Mutational analysis of a nanobody interface with a PqqD family protein

The target is a PqqD family protein from Planctobacterium marinum, possibly a single domain of it, and the binder is a nanobody of 117 residues.

Target sequence: MGLVRQHNMENYNIALHSIVTHSGDHIASELDNEVVMMSIEQGEYYGLGRIGSAIWRLIAEPTKVEDVVSHLTGVYNVSFNQCQEETLAFIQHLNDKGLILICD

Starting nanobody sequence: EVQLVESGGGLVQTGGSLRLSCTASGSISSFDSMGWYRQVPGTQYELVAGIYVFNFLSYEDSVKGRFTISRDNAKNTLYLQMNSLKPEDTGMYYCAGKHRSTGRDSWGQGTQVTVSS

Predicted structure:
Amino acid sequence: MGLVRQHNMENYNIALHSIVTHSGDHIASELDNEVVMMSIEQGEYYGLGRIGSAIWRLIAEPTKVEDVVSHLTGVYNVSFNQCQEETLAFIQHLNDKGLILICD
Amino acid sequence: EVQLVESGGGLVQTGGSLRLSCTASGSISSFDSMGWYRQVPGTQYELVAGIYVFNFLSYEDSVKGRFTISRDNAKNTLYLQMNSLKPEDTGMYYCAGKHRSTGRDSWGQGTQVTVSS
């Protein structure tokens, strides 16, 4: 039951059609309604912030990235293009840290 | 071309504190991510702390609870507050940022931190 990661991909980029969820390769808790996480394998500690925590909760189940963007633009007063760009970058950072899985 | 210049390093005793500053020649909003790296001579660079979009923060486990990364966009400055310093924290500290538009990295020239026992 080890972590199932993408293999054979050297330059995997998150896209709007990507479906993502938690990898389970972490210990997570909440502090003052924000998610904090620790990766023992990577020796790192993370704080997701307010918006990052909202995204993290949305992808607890497999979720399409474009649906995450739509949700955020419906809740926060932000421009659609900036929201899309920043959400893609954020989810890419989660993938780079091994915190999410990309579902096929 | 945004240039990064670190300051605030120095010699401090174990248990002491230092605050590193990284001032950019332009807007730090142009970076998709920024961070502080350190290197002991003859070793690889290690990421000490990072700040990403949506204020997503990362810390290397050995500095958890002792170091705090922050930024002030109005001053185009990234900070690293270092408390409870240990001799193991000794090294050259670099500020770096990844440009959103190009994906290229900008690096400062570094500031030396030396923690005596």

The site combines a strand, running from target Gly43 to Gly47, with a neighbouring helical surface that includes Ile51, Ile55 and the stretch from Glu86 to Lys97. The starting nanobody meets it mainly through CDR2. Residues are numbered sequentially along each chain, not by an antibody scheme. All structures here are models, and every stated change in binding comes from calculation rather than experiment. Each mutant is made from, and compared with, the best design so far, called the working design.

1. F56L replaces a CDR2 phenylalanine that lies against target Tyr46, Leu48, Phe90, His93 and Leu94. Predicted affinity decreases sharply. The mutant cannot be placed reliably on the target, so its contacts are unknown. Leucine is hydrophobic but shorter and branched, and may not span this broad patch between strand and helix.

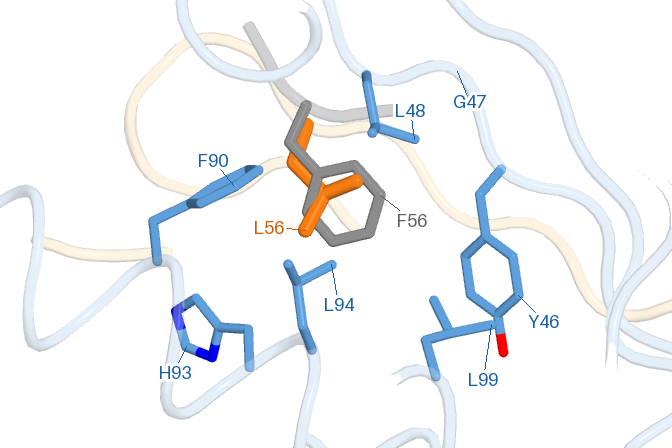
F56L is shown with the old side chain in gray, the new one in orange and target residues, including Tyr46, Leu48, Phe90 and Leu94, in blue. Dashes in these pictures mark polar contacts in a single prediction; the text goes by what most predictions agree on, which may be fewer bonds.

2. F54A shortens the other CDR2 phenylalanine, which sits among target Ile51, Ile55, Glu86, Thr87 and Phe90. The result is a large predicted loss, with no dependable model of the complex. A methyl group would probably leave this largely nonpolar pocket between helices unfilled.

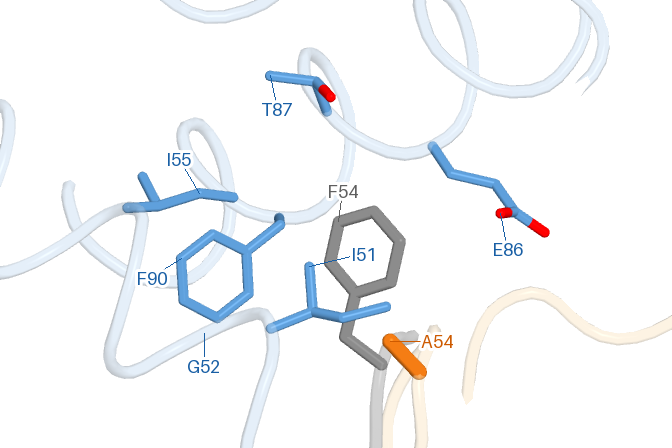
F54A is overlaid on the earlier design's pose, near target Ile51, Ile55 and Phe90.

3. F54L puts a bulky aliphatic side chain in place of the same ring, next to target Ile51, Ile55 and Phe90. Computed binding goes down steeply, and the binding geometry is again uncertain. Hydrophobic character alone appears insufficient, which suggests that the size and flat shape of the ring matter.

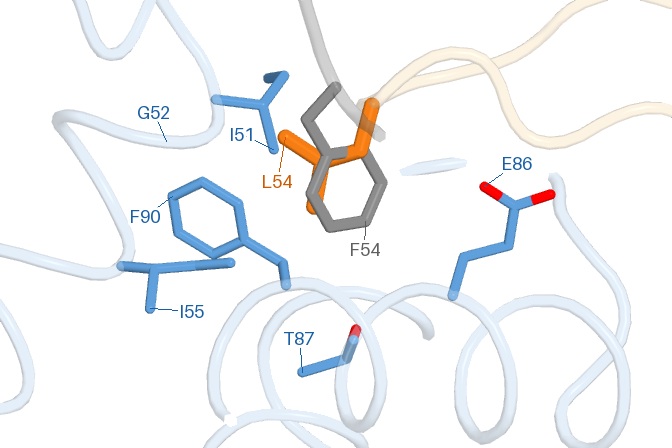
F54L is shown with target Ile51, Ile55, Thr87 and Phe90.

4. F56T introduces a small polar residue where binder Phe56 reaches from target Tyr46 and Leu48 to Phe90, His93 and Leu94. The mutant is inferior by the score. Thr56 still touches Leu48 and Phe90 and hydrogen bonds to the Leu48 backbone, but gives up Tyr46, His93 and Leu94. Binder Asp61 also stops resting against target Gly43. The new hydrogen bond seems not to repay the lost packing.

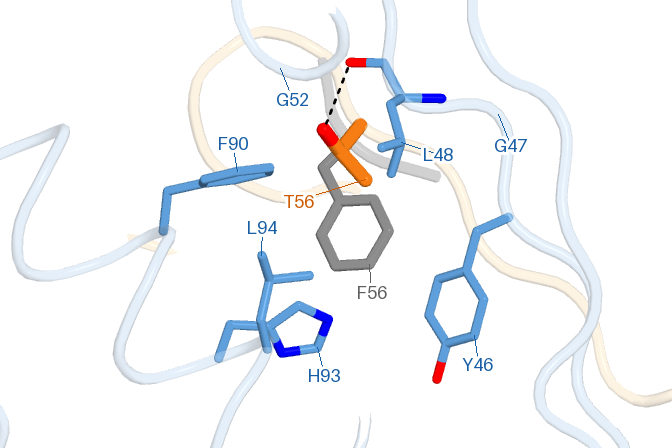
F56T is shown with target Tyr46, Leu48, Phe90, His93 and Leu94.

5. F54H exchanges the phenyl ring lodged among target Ile51, Ile55 and Phe90 for an imidazole. Predicted affinity falls by a wide margin, and no trustworthy pose emerges. Histidine is flat and aromatic, but it is smaller, and its nitrogens need hydrogen-bond partners that this pocket probably lacks.

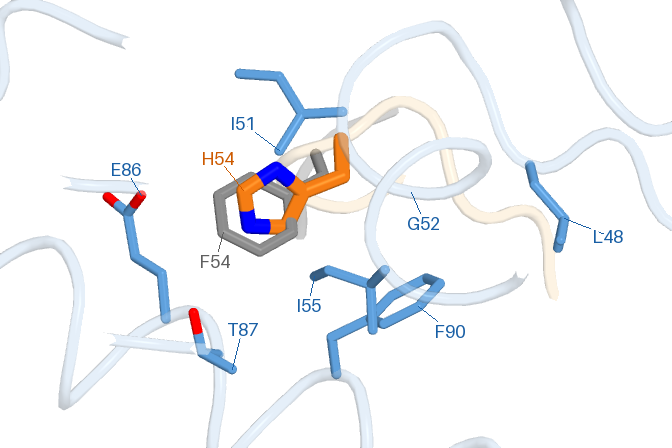
F54H is shown with target Ile51, Ile55, Glu86 and Phe90.

6. F54V places a compact, branched residue where binder Phe54 meets the target isoleucines, Glu86, Thr87 and Phe90. The mutant is far inferior by the score, and its position on the target is unresolved. Together, the substitutions at position 54 imply a need for a side chain that is at once large, flat and nonpolar.

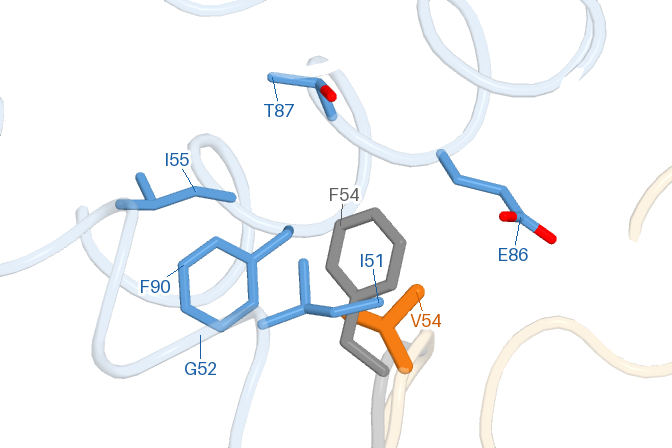
F54V is overlaid on the earlier design's pose, near target Ile51, Ile55 and Phe90.

7. Y59E alters a CDR2 residue whose backbone hydrogen bonds to the backbone of target Tyr45. A large predicted loss follows, without a reliable structure. Glutamate could make the same backbone bond, so that contact does not explain the result. A carboxylate may simply be a poorer neighbour for the target's ring than an aromatic side chain is.

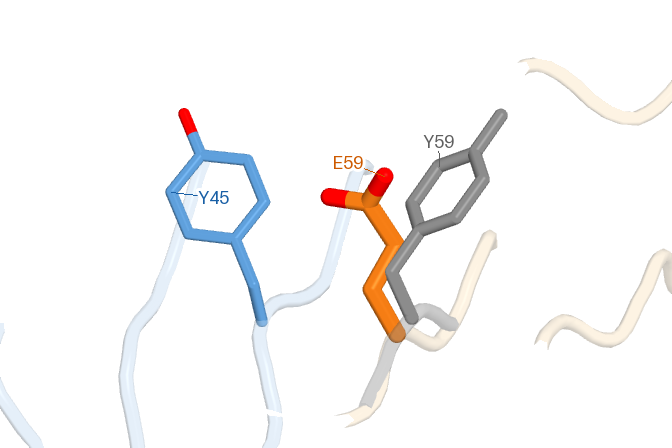
Y59E is overlaid on the earlier design's pose, beside target Tyr45.

8. S58Y enlarges a CDR2 serine that rests against target Tyr46. Computed binding goes down markedly, and the complex cannot be modelled with confidence. Position 58 lies between binder Leu57 and Tyr59, whose backbones pair with the target strand, so a bulky ring here might push the strands apart.

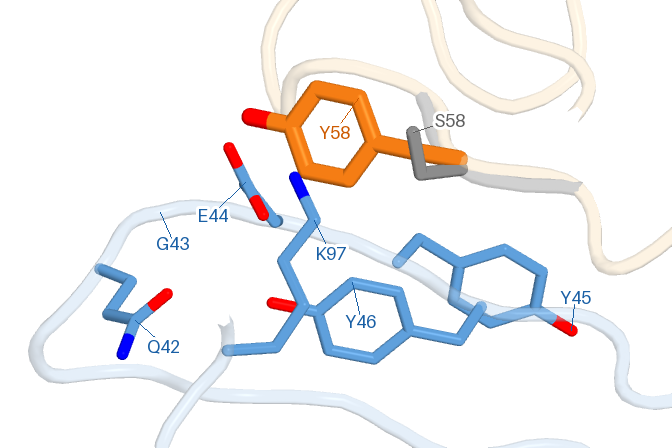
S58Y is overlaid on the earlier design's pose, near target Glu44, Tyr45, Tyr46 and Lys97.

9. V53P changes a CDR2 valine in contact with Ala89 and Phe90 on a target helix. Predicted affinity increases greatly, and the mutant becomes the working design. Pro53 keeps both contacts and also reaches target Glu86. Its compact ring probably fits the helix surface well, and by restricting the backbone it may hold the adjacent Phe54 ready for its pocket.

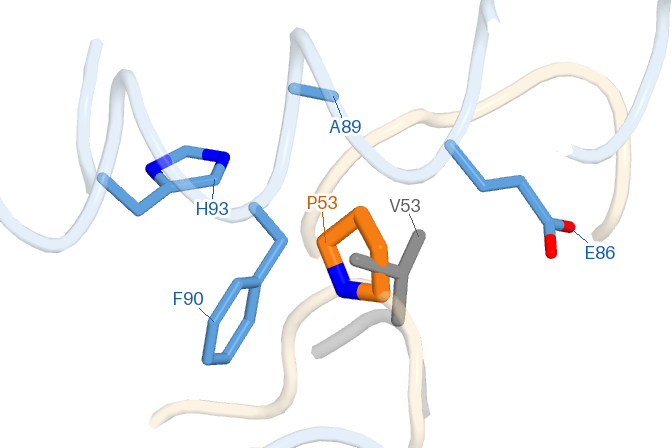
V53P is shown with target Glu86, Ala89, Phe90 and His93.

10. Y59W installs a larger aromatic residue where binder Tyr59 pairs, backbone to backbone, with target Tyr45. The mutant is superior by the score, and the working design now carries V53P+Y59W. Trp59 preserves the hydrogen bond and also lays its side chain against target Tyr45. The broad indole seems to supply packing that tyrosine does not and glutamate is unlikely to.

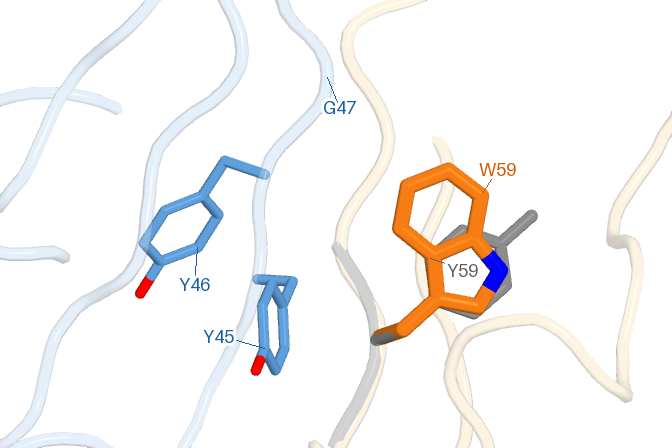
Y59W is shown with target Tyr45, Tyr46 and Gly47.

11. F56M substitutes a flexible chain for the ring that contacts target Tyr46, Leu48, Phe90, His93 and Leu94. Computed binding is essentially unchanged, so Phe56 stays. Met56 retains all these partners except His93, while binder Tyr52 gains packing against target Lys97. Aromaticity thus appears dispensable here, provided the side chain is nonpolar and long enough.

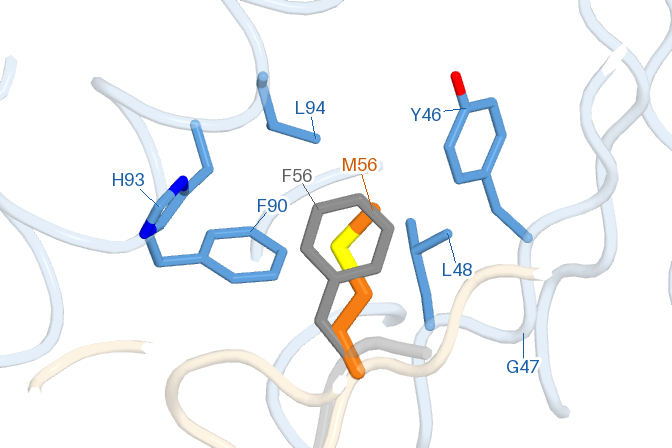
F56M is shown with target Tyr46, Leu48, Phe90 and Leu94.

12. F56T, now in the V53P+Y59W background, again removes the ring that bridges target Tyr46 and Leu48 to the helix bearing Phe90 and Leu94. This time the predicted loss is large. Thr56 touches only Leu48 and Phe90. Binder Tyr52 loses its hydrogen bond to target Lys97, and binder Pro53 and Asp61 lose their packing against target His93 and Gly43, respectively. Binder Asp32 gains contact with target Ala89, and Asp61 a hydrogen bond to target Tyr45, but these apparently cannot offset an underfilled patch.

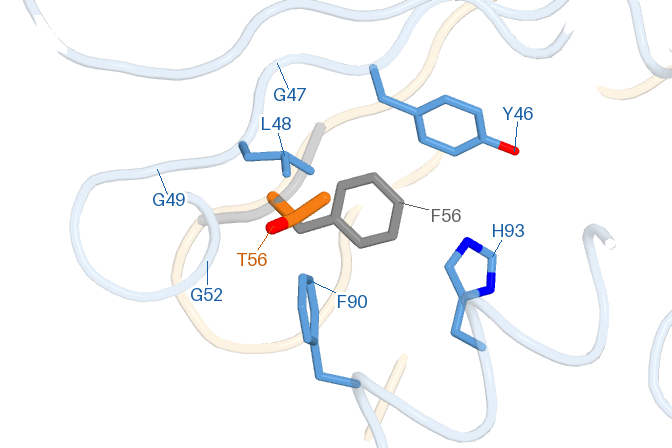
F56T is shown with target Tyr46, Leu48, Phe90 and His93.

13. F56L is likewise made in the V53P+Y59W background, where binder Phe56 covers target Tyr46, Leu48, Phe90, His93 and Leu94. Predicted affinity decreases steeply. Leu56 keeps only Leu48 and Phe90, although binder Tyr52, Trp59 and Asp61 gain contacts with target Lys97, Gly47 and Tyr45, respectively. Phenylalanine and methionine both reach Tyr46 and Leu94, whereas leucine and threonine reach neither, making that span the likely requirement.

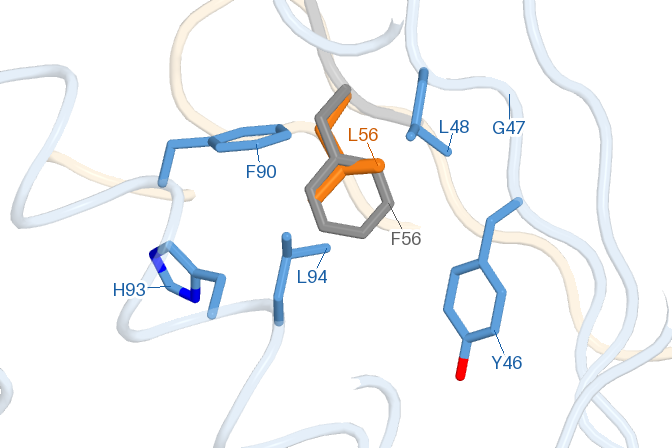
F56L is shown with target Tyr46, Leu48, Phe90 and Leu94.

14. S58V puts a small hydrophobic residue in place of the binder serine against target Tyr46. The score is about level, and the mutation is not carried forward. Val58 keeps Tyr46 and adds target Glu44 and Lys97, but binder Tyr52 loses its hydrogen bond to Lys97. These effects may cancel. The position seems to have room for valine, though not for tyrosine.

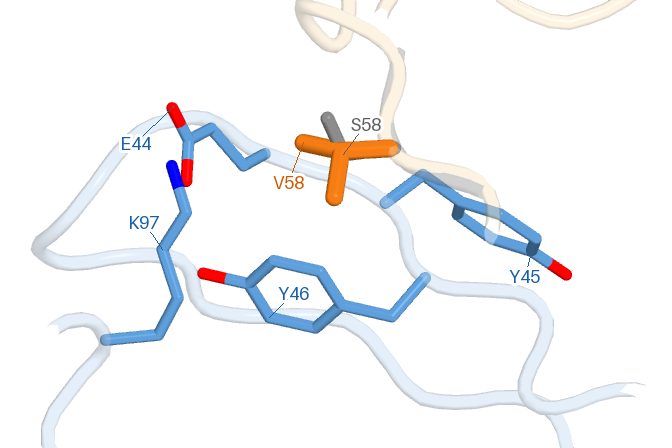
S58V is shown with target Glu44, Tyr46 and Lys97.

15. D32E lengthens a CDR1 aspartate that, in the working design, only grazes target Ala89 and His93. Computed binding goes up, and the working design becomes D32E+V53P+Y59W. Glu32 rests on Ala89 and hydrogen bonds to His93, as Asp32 does to His93 in the starting model. Arg100 in CDR3 also forms a salt bridge with target Glu86. The extra methylene probably brings the carboxylate within comfortable reach of the histidine, and the salt bridge may contribute too.

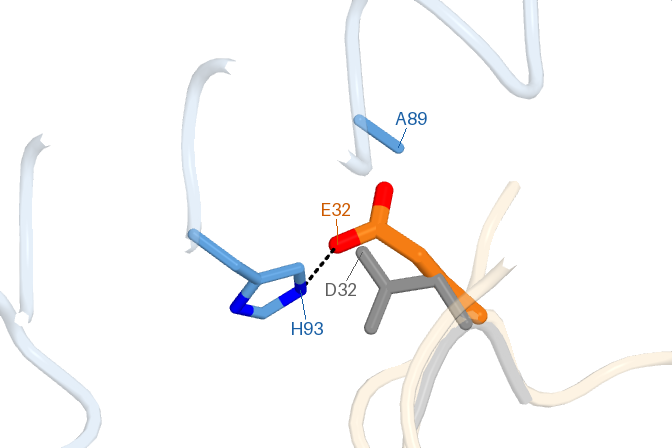
D32E is shown with target Ala89 and His93.

16. P53N replaces the binder proline, now seated against target Ala89, Phe90 and His93, with a polar, more flexible residue. The mutant is far inferior by the score. Asn53 keeps Phe90 and hydrogen bonds to both the side chain and backbone of target Glu86, and binder Phe56 gains target Leu99. However, Asn53 leaves Ala89 and His93, binder Glu32 loses both as well, and the hydrogen bond from binder Tyr52 to target Lys97 disappears. A rigid, nonpolar residue here seems to organize the neighbouring contacts better.

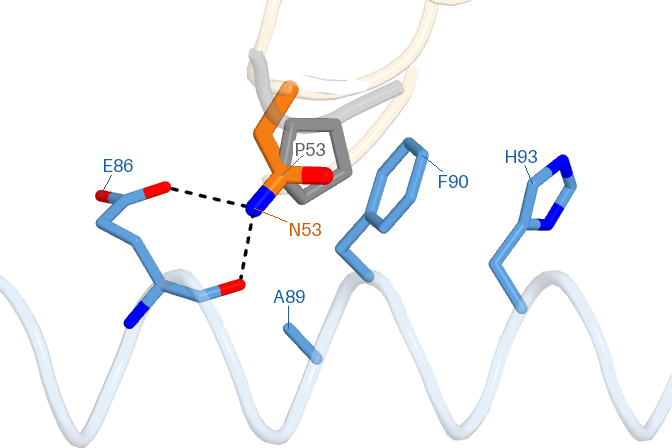
P53N is shown with target Glu86, Ala89, Phe90 and His93.

17. N55V changes the CDR2 asparagine between Phe54 and Phe56, which only brushes target Gly47, Leu48 and Gly49. There is a large predicted loss, and no credible pose is obtained. Such light contacts do not account for it. Asparagine readily adopts turn conformations that are unfavourable for β-branched valine, so the cause may lie in the shape of the loop.

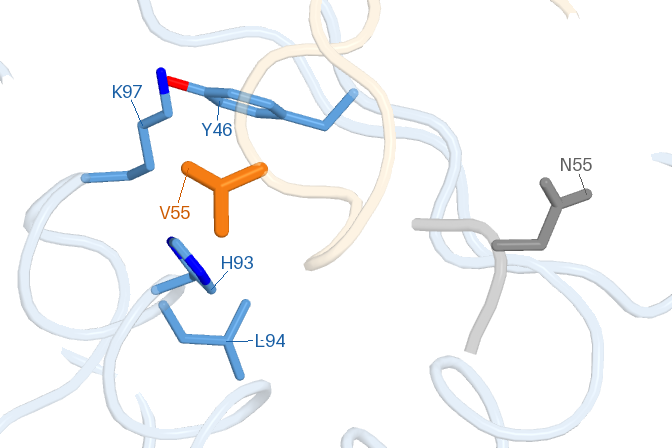
N55V is overlaid on the earlier design's pose, with target Tyr46, His93, Leu94 and Lys97.

18. D105N neutralizes a CDR3 aspartate that lies against target Arg5. Predicted affinity hardly moves, and Asp105 is retained. Asn105 has no persistent partner on the target, and binder Trp107 loses contact with target Leu3. These contacts near the target's N-terminus therefore seem to add little.

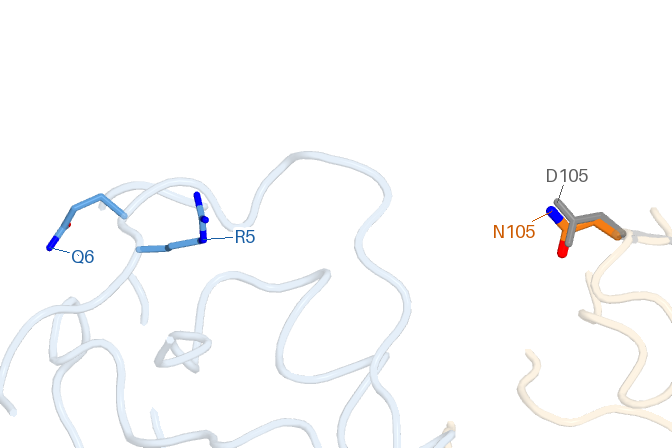
D105N is shown with target Arg5 and Gln6.

19. N55G removes the side chain of the binder asparagine that skirts target Gly47, Leu48 and Gly49. Computed binding goes down, so Asn55 stays. Gly55 only grazes Gly47, and binder Pro53 loses contact with target His93. Glycine can adopt the turn conformations that valine resists, perhaps explaining the smaller loss, but it may leave the loop too mobile.

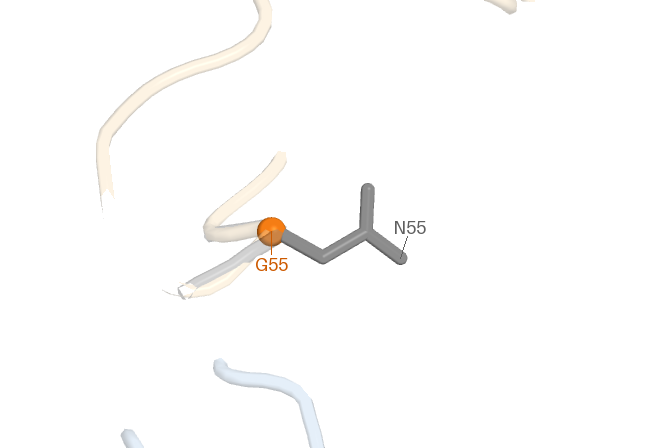
N55G is shown with no target residue near enough to be drawn.

The best design overall is D32E+V53P+Y59W. It is far superior to the starting nanobody by the score, and its interface is modelled with confidence.

Final nanobody sequence: EVQLVESGGGLVQTGGSLRLSCTASGSISSFESMGWYRQVPGTQYELVAGIYPFNFLSWEDSVKGRFTISRDNAKNTLYLQMNSLKPEDTGMYYCAGKHRSTGRDSWGQGTQVTVSS

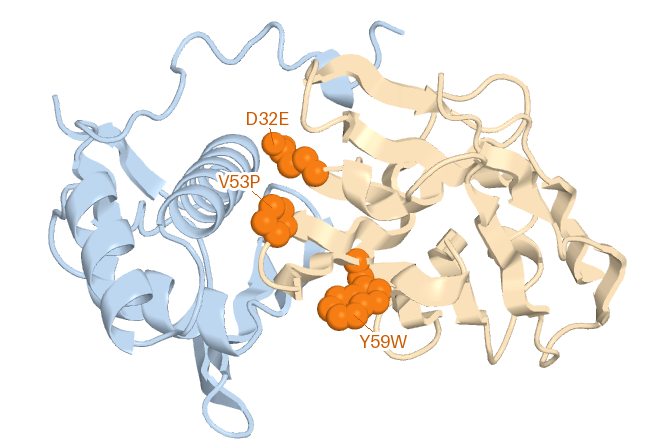
The final complex is shown with the target in pale blue, the binder in pale orange and the side chains that differ from the start as orange spheres.

For this target, the predictions favor an interface carried by CDR2, with nonpolar anchors on either side of target Phe90. Binder position 54 prefers phenylalanine, in the pocket lined by target Ile51 and Ile55, over every smaller or more polar residue tried. Position 56 needs the reach of phenylalanine or methionine to cover target Tyr46 and Leu94, and does poorly with leucine or threonine. The loop around them fares best with proline at 53 and asparagine at 55, probably because these maintain its shape.

Along the target strand, the favored design pairs the backbones of binder residues 57, 59 and 61 with target Gly47, Tyr45 and Gly43. It keeps position 58 small and sets tryptophan at 59 against target Tyr45. Around the helix, glutamate at 32 reaches target His93, accompanied by binder Tyr52 at target Lys97 and binder Arg100 at target Glu86, though the latter residues are untested by mutation. The charge at 105 appears dispensable. The predictions argue against a bulky ring at 58, a carboxylate at 59, valine or glycine at 55, and trading nonpolar packing at 53 or 56 for new hydrogen bonds.